# Reviewing a minibinder against a bacterial LuxR family regulator

This site on a bacterial LuxR family transcriptional regulator poses a mixed chemical problem. A helix exposes greasy side chains beside a strand that carries both an aromatic ring and an acid, with polar loops at the edge. A binder has to cover the nonpolar surface without stranding the polar groups next to it.

Target sequence: MAEAPPTVFIIDDDDSLRRALERLLSAEGYAVETFASTEAYLARPPHDGLGCLLLDVAMPGIDGLALQARLARDADALPIVFLSGNADIPASVRAMKLGAVDFLTKPADDENLLAAIGAALGRRAAQLQGQARLAALSAREREVMRLVVQGLRNKQIAAQLGITEKTVKVHRAHVMEKTGARSLAELVRLVGGGGTGHQPGAV

Starting minibinder: MKKYHVYFSKKQQKFFIKLFEEFREELKEKGLDKSLKEFEELLEAFKKALKKKDYQQAFYLLIEMFRLVNRVLR

In silico complex, binder last:
């Protein structure tokens, strides 16, 4: 069992800032990977596990908001905390509407930065846990879940799958148990991201 | 001069107040009483910051309100 620390991916073209952030976050126990550009980040190997992006807004080439929009298509994308040299209202609103965890201005207080990273990692942990819960469903349970989130009632599900309503109720109970969803709304949120639980209003 | 000082135009102020009032109503409709109280305090502080032209504070409150909305309303 790997006990790798959570990884903070820092994407910023300011060398001294990347070094200062790396020192701070390493001292707090995080693994840190730094990138001078969004292109360099996109070329990296996939990351498995807990992590988040600490992402500069203003970058040459692909800027931070453009990277966010591109990553929004990836259901397994890491949560993003933005760090910006200015309080740009349009940029910040766009970032938050696309589901950024936070938008901080430079220089950021260490306490605010660490709190934002903690929140981002918490969101990632919940995302990974939701993915694991969905992966534990049997094939039949996934079929039932799919129809439940489409709004079909038990009788309709039974007819469509060629099974009894009693069997649908059993599968439905197992789906709720295995996913941990306590309501239909929770189940819909869990599956609405194409098999992951990214829950911000990003689209 | 500060290139990154924030400014809220009158049009922007009206827009955000209206948007956040709509989020407030959504919190109320969903019965999220603790979050509603927190949001109302943030919104009142946001309005006060705008009146005082404390646009740095207004900006931080804008982000805090979006953080709350993203956490509970999606």
């Amino acid at each position: 069992m790997a006990e790798a620390p959570p990884t903070v991916f820092i994407i910023d073209d300011d060398d001294s800032l990347r070094r200062a952030l790396e020192r701070l976050l390493s001292a707090e126990g995080y693994a840190v990977e730094t990138f001078a550009s969004t292109e360099a980040y996109l070329a990296r190997p996939p990351h498995d596990g807990l992590g988040c992006l600490l992402l500069d807004v203003a970058m040459p080439g692909i800027d931070g908001l453009a990277l966010q929009a591109r990553l929004a298509r990836d259901a397994d994308a890491l949560p993003i905390v933005f760090l910006s040299g200015n309080a740009d209202i349009p940029a910040s609103v766009r970032a938050m509407k696309l589901g950024a965890v936070d938008f901080l201005t430079k220089p950021a207080d260490d306490e605010n930065l660490l709190a934002a990273i903690g929140a981002a990692l918490g969101r990632r942990a919940a995302q990974l846990q939701g993915q694991a819960r969905l992966a534990a469903l049997s094939a039949r349970e996934r079929e039932v879940m799919r129809l439940v989130v489409q709004g079909l009632r038990n009788k309709q599900i039974a007819a469509q799958l060629g099974i009894t309503e009693k069997t649908v109720k059993v599968h439905r109970a197992h789906v709720m148990e295995k996913t941990g969803a306590r309501s239909l709304a929770e189940l819909v949120r869990l599956v609405g991201g194409g098999g992951t639980g990214h829950q911000p209003g990003a689209v | 001069m500060k290139k990154y000082h924030v400014y809220f135009s009158k049009k922007q102020q009206k827009f955000f107040i209206k948007l956040f009032e709509e989020f407030r109503e959504e919190l109320k409709e969903k019965g999220l009483d603790k979050s509603l109280k927190e949001f109302e305090e943030l919104l009142e502080a946001f309005k006060k910051a705008l009146k005082k032209k404390d646009y740095q504070q207004a900006f931080y409150l804008l982000i805090e309100m979006f953080r709350l909305v993203n956490r509970v309303l999606r």

The structures and all effects on binding are computed, not measured. Each step mutates the best design so far, called the parent. The binder ends at position 74, so every higher number belongs to the target.

Initially, the binder's N-terminal loop lays Y4, V6 and F8 across target N86, A87 and I89, while F16 in helix 1 meets I89 and V93. Helix 3 supplies F59, L62, I63 and F66 along the target helix, an R67 salt bridge to D102, and an N70 hydrogen bond to the M96 backbone.

## Step 1: Y4T, F59L, R74T

For this triple mutation, predicted binding is lower. In the parent, Y4 rests against N86, F59 spans target A87, I89, S92 and F103, and the terminal R74 only grazes the target. The variant cannot be placed reliably. Removing two interface rings may cost too much surface, but the mutations cannot be judged separately.

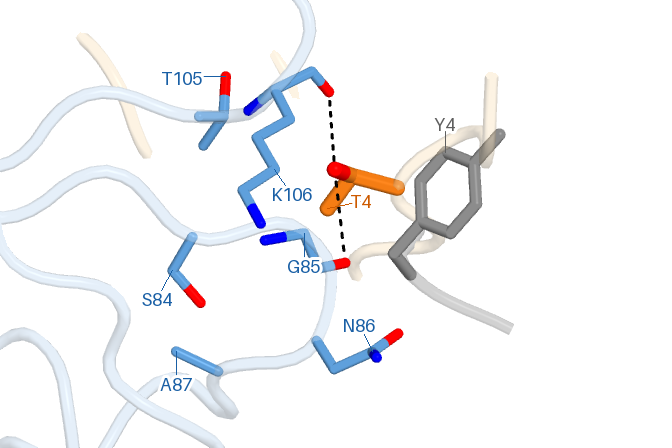
Y4T near target N86, A87 and T105, with the old side chain gray, the new one orange and target residues blue. In every panel, a dashed line is a polar contact in that particular model; the discussion ignores those that don't recur across predictions.

## Step 2: F8M, R74Q

Carrying F8M and R74Q, the modelled complex appears less stable than the parent. Loop residue F8 lies against target I89, whereas R74 just brushes R189 and Q199. Flexible methionine may cover I89 less well than a ring, though no dependable pose emerges to support that idea.

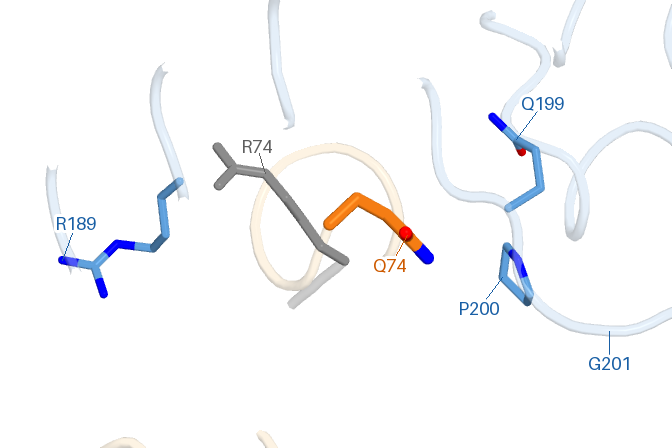
R74Q with target R189 and Q199.

## Step 3: Y4F, F59L

Per the model, binding after Y4F and F59L moves downward. Y4F keeps the ring beside N86 and removes its hydroxyl, while F59L offers a smaller side chain to the patch around F103. The binding mode is uncertain. F59L also appears in step 1, making it a suspect without isolating it.

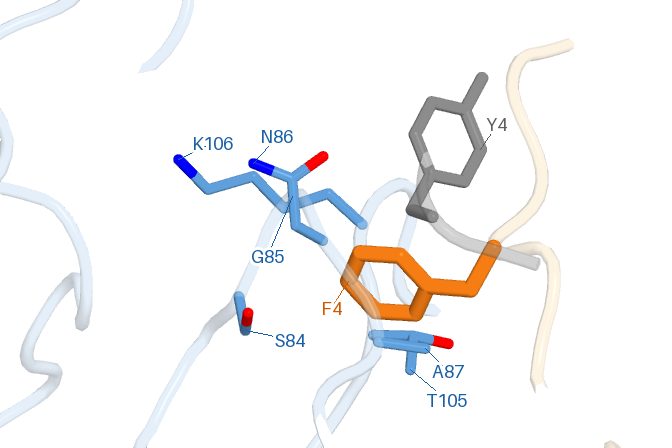
Y4F beside target N86, A87 and T105.

## Step 4: Y4F, Q12D, R74Q

In this variant, the predicted interaction is greatly weakened. Besides removing the Y4 hydroxyl and the terminal arginine's charge, it puts an acid in helix 1 where Q12 skims target I89. A carboxylate would suit that greasy neighbor poorly, but without a trustworthy pose the cause stays open.

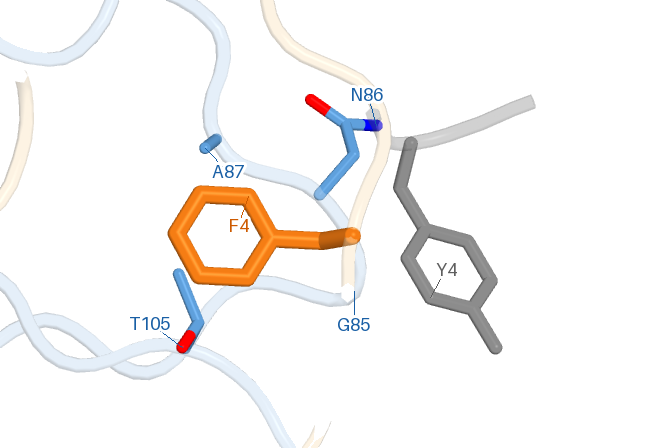
Y4F near target N86 and A87, with the variant laid onto the parent's pose.

## Step 5: F59R, L62V

This variant is expected to lose much of its affinity. F59R brings a charge to a largely nonpolar patch, and L62V shortens the side chain meeting target V93, substituting one less suited to a helix. Either could explain why the model finds no convincing placement. The starting design remains the parent.

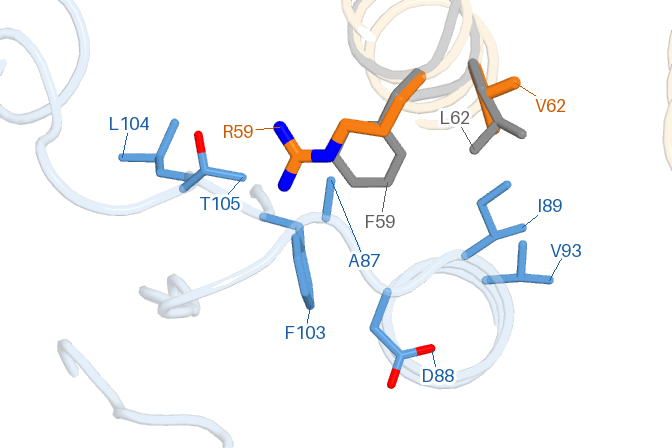
F59R and L62V near target I89, V93 and F103, with the variant laid onto the parent's pose.

## Step 6: Y7H, L62M

Once Y7H and L62M are made, the predicted interaction is strengthened. Loop position 7 has only a glancing contact with target I89 before and after. L62 meets V93, whereas M62 reaches both V93 and I89. Methionine's longer, flexible chain plausibly fits along the target helix, although Y7H may contribute. Both mutations are carried forward.

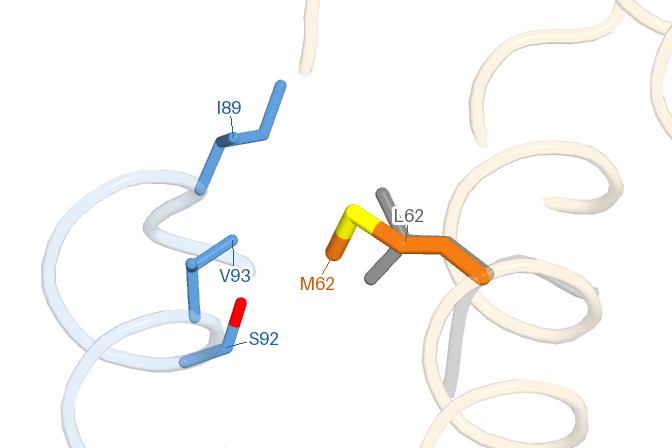
L62M against target I89, S92 and V93.

## Step 7: M1Q

For M1Q, computed binding is higher. Neither residue holds a steady target contact at this end of the chain. Elsewhere, binder I63 gains contact with target F103, extending the nonpolar interface, but the contacts do not explain how M1Q brings this about. The mutation joins the parent.

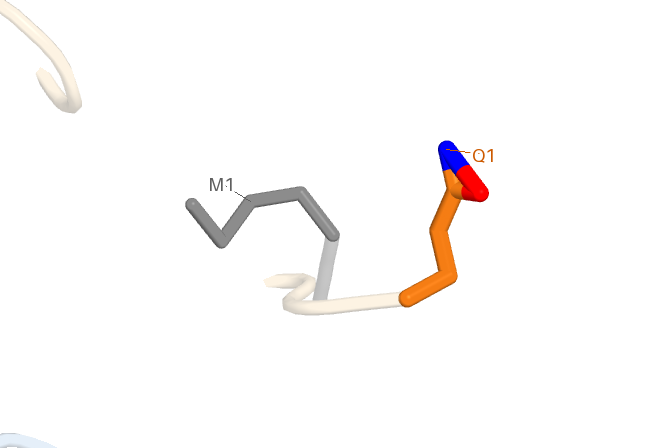
M1Q, with no target residue close enough to be drawn.

## Step 8: R74F

Carrying R74F, the modelled complex appears less stable than the parent. R74 now lightly touches H198 and Q199 in the target's tail, and F74 settles against H198. The closer contact brings no predicted benefit and does not explain the decline. The parent keeps R74.

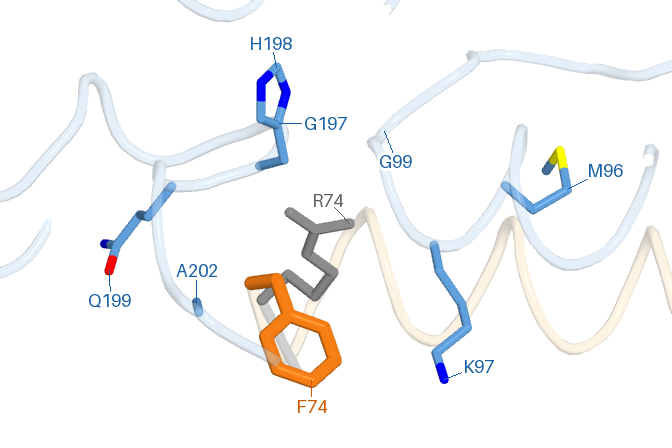
R74F near target H198 and Q199.

## Step 9: Y4K, F66I

Per the model, binding after Y4K and F66I moves sharply downward. In this parent, Y4 lies against target N86, A87 and T105 and hydrogen bonds to the K106 backbone, while F66 covers V93 and M96. The variant has no reliable pose. Losing broad rings at both ends of the site is a plausible cause, with neither mutation isolated.

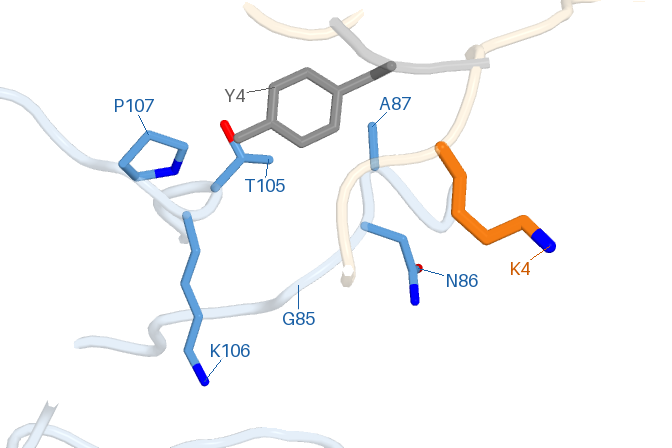
Y4K near target N86, T105 and K106, with the variant laid onto the parent's pose.

## Step 10: H7N, F66M

In this variant, the predicted interaction is greatly weakened. N7 grazes target I89 just as H7 does. M66 trades the ring's contact with V93 for one with K97 while keeping M96, and binder I63 loses F103. This suggests that methionine supports the hydrophobic interface less well than phenylalanine, though H7N cannot be excluded.

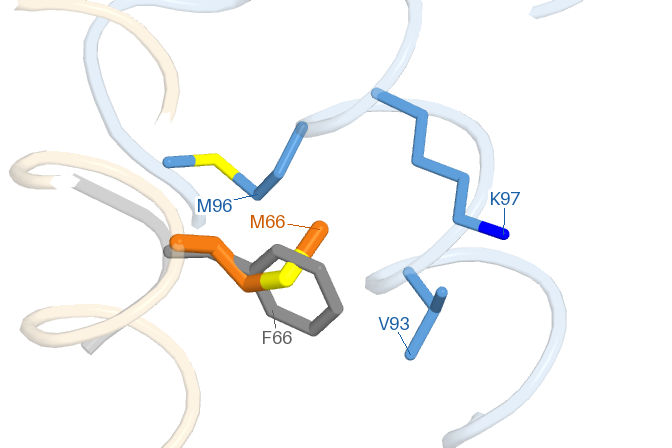
F66M beside target V93, M96 and K97.

## Step 11: K2V, R67M, R74Q

This variant is expected to lose much of the parent's affinity. M67 still touches target D102 but gives up the salt bridge and the M96 contact. V2 loses a faint contact with P107, which binder K3 picks up, and Q74 merely brushes G195. Leaving the acid without its partner is the likeliest cost, although all three mutations remove a positive charge.

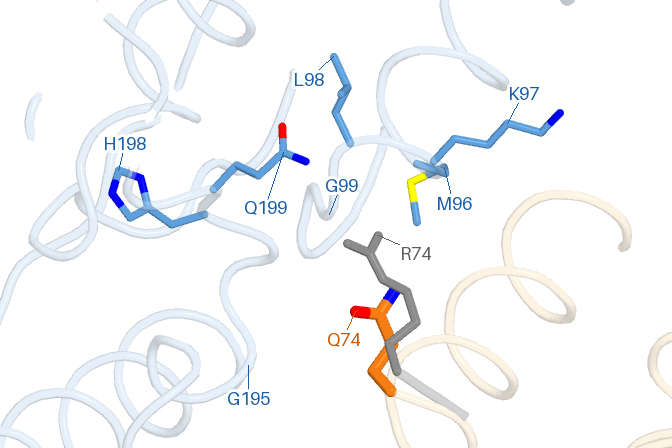
R74Q near target G195, H198 and Q199.

## Step 12: F59Y, F66M, R67I

Once these mutations are made, the predicted interaction is severely undermined. Y59 gains a hydrogen bond to target S92 but loses F103. I67 touches M96 and D102 without pairing with the charge, and binder I63 loses both M96 and F103. M66 keeps V93 and M96 here, so losing V93 is no general explanation for F66M. The new hydrogen bond apparently cannot offset the combined losses.

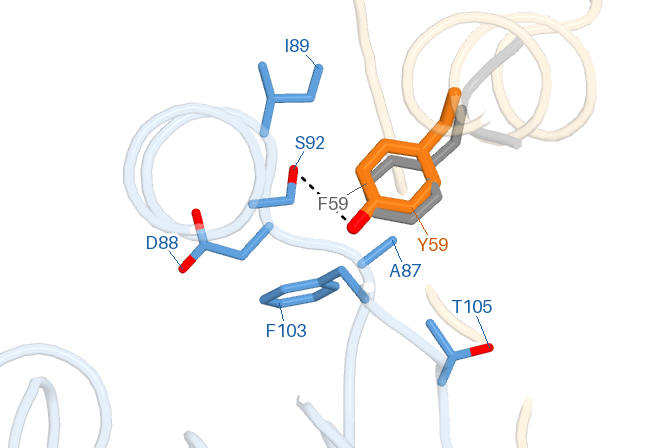
F59Y among target A87, I89, S92 and F103.

## Step 13: R67Q

For R67Q, predicted binding is lower. Q67 keeps the contact with target M96 and hydrogen bonds to the V101 backbone, but the D102 salt bridge is gone. As a single mutation, it gives the clearest evidence that a neutral hydrogen bond does not replace the charge pair.

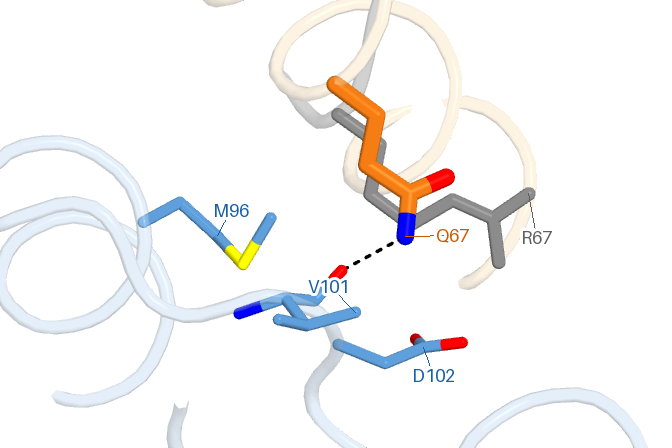
R67Q with target M96, V101 and D102.

## Step 14: K2S, K3H, R67K

Carrying these mutations, the modelled complex appears more stable than the parent. K67 keeps the D102 salt bridge while releasing M96. S2 skims T105 as well as P107, and position 3 still has no steady contact. Binder E64 comes close to D102, a potentially repulsive pairing. Lysine seems to satisfy the acid, but the contacts do not show which mutation produces the gain. All three are carried forward.

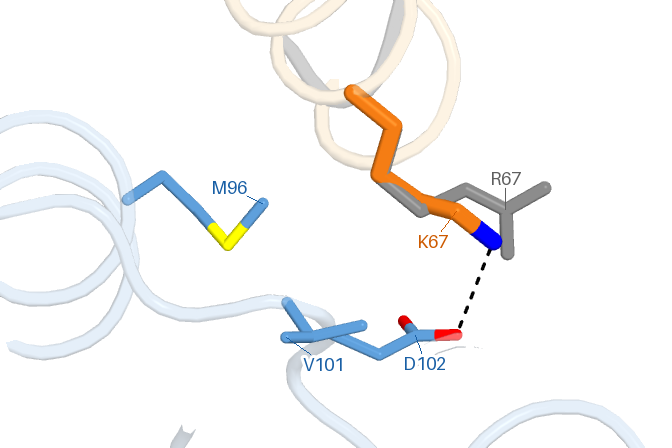
R67K with target M96, V101 and D102.

## Step 15: F59V, K67I

Per the model, binding after F59V and K67I moves sharply downward. Valine is probably too short to span target A87, I89, S92 and F103, and isoleucine cannot form a salt bridge with D102. No credible pose remains, and the parent is retained.

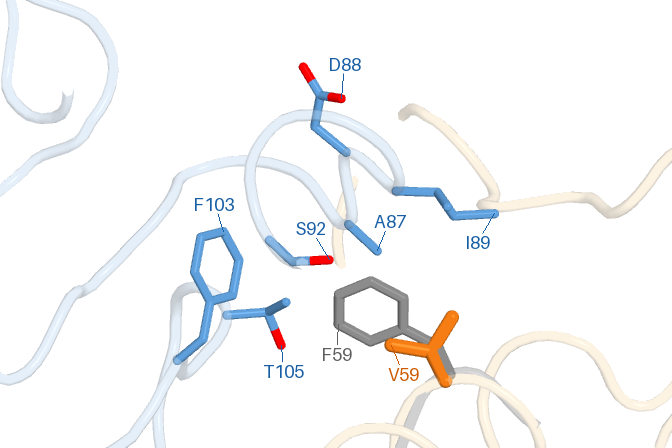
F59V near target A87, I89 and F103, with the variant laid onto the parent's pose.

## The final design

The best design comes from step 14 and carries M1Q, K2S, K3H, Y7H, L62M and R67K. Its predicted binding is far better than that of the starting design, and its interface is modelled with confidence.

Final sequence: QSHYHVHFSKKQQKFFIKLFEEFREELKEKGLDKSLKEFEELLEAFKKALKKKDYQQAFYLMIEMFKLVNRVLR

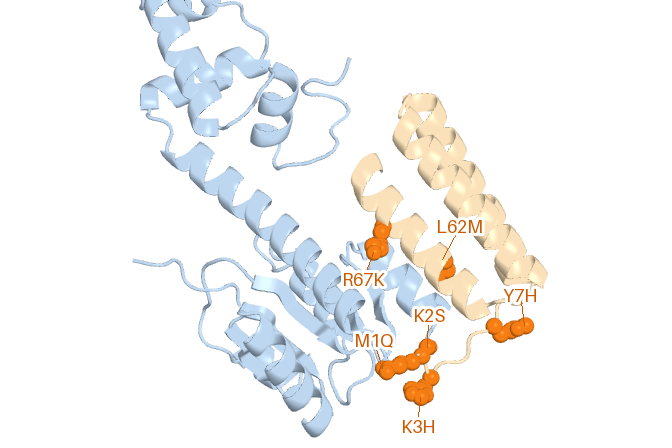
The whole final complex, with the target pale blue, the binder pale orange and side chains that differ from the start shown as orange spheres.

## What this target wants

The predictions favor continuous nonpolar cover over target A87, I89, V93, M96 and F103. Binder F59 and F66 provide broad rings, supported by V6, F8, F16, M62 and I63, while Y4 covers the edge at N86 and T105. Every variant replacing Y4, F8, F59 or F66 fares worse, although always alongside other mutations. Methionine suits position 62, but its extra I89 contact does not persist in the final model.

They also favor lysine or arginine at binder position 67, opposite target D102. N70 keeps its hydrogen bond to the M96 backbone but is untested, as is relieving the like-charge approach of E64 to D102.

The changes to avoid, on these predictions, are shrinking the interface rings, putting charge on the hydrophobic patch, neutralizing position 67, and trading established contacts for a lone hydrogen bond or a closer touch on the target's tail.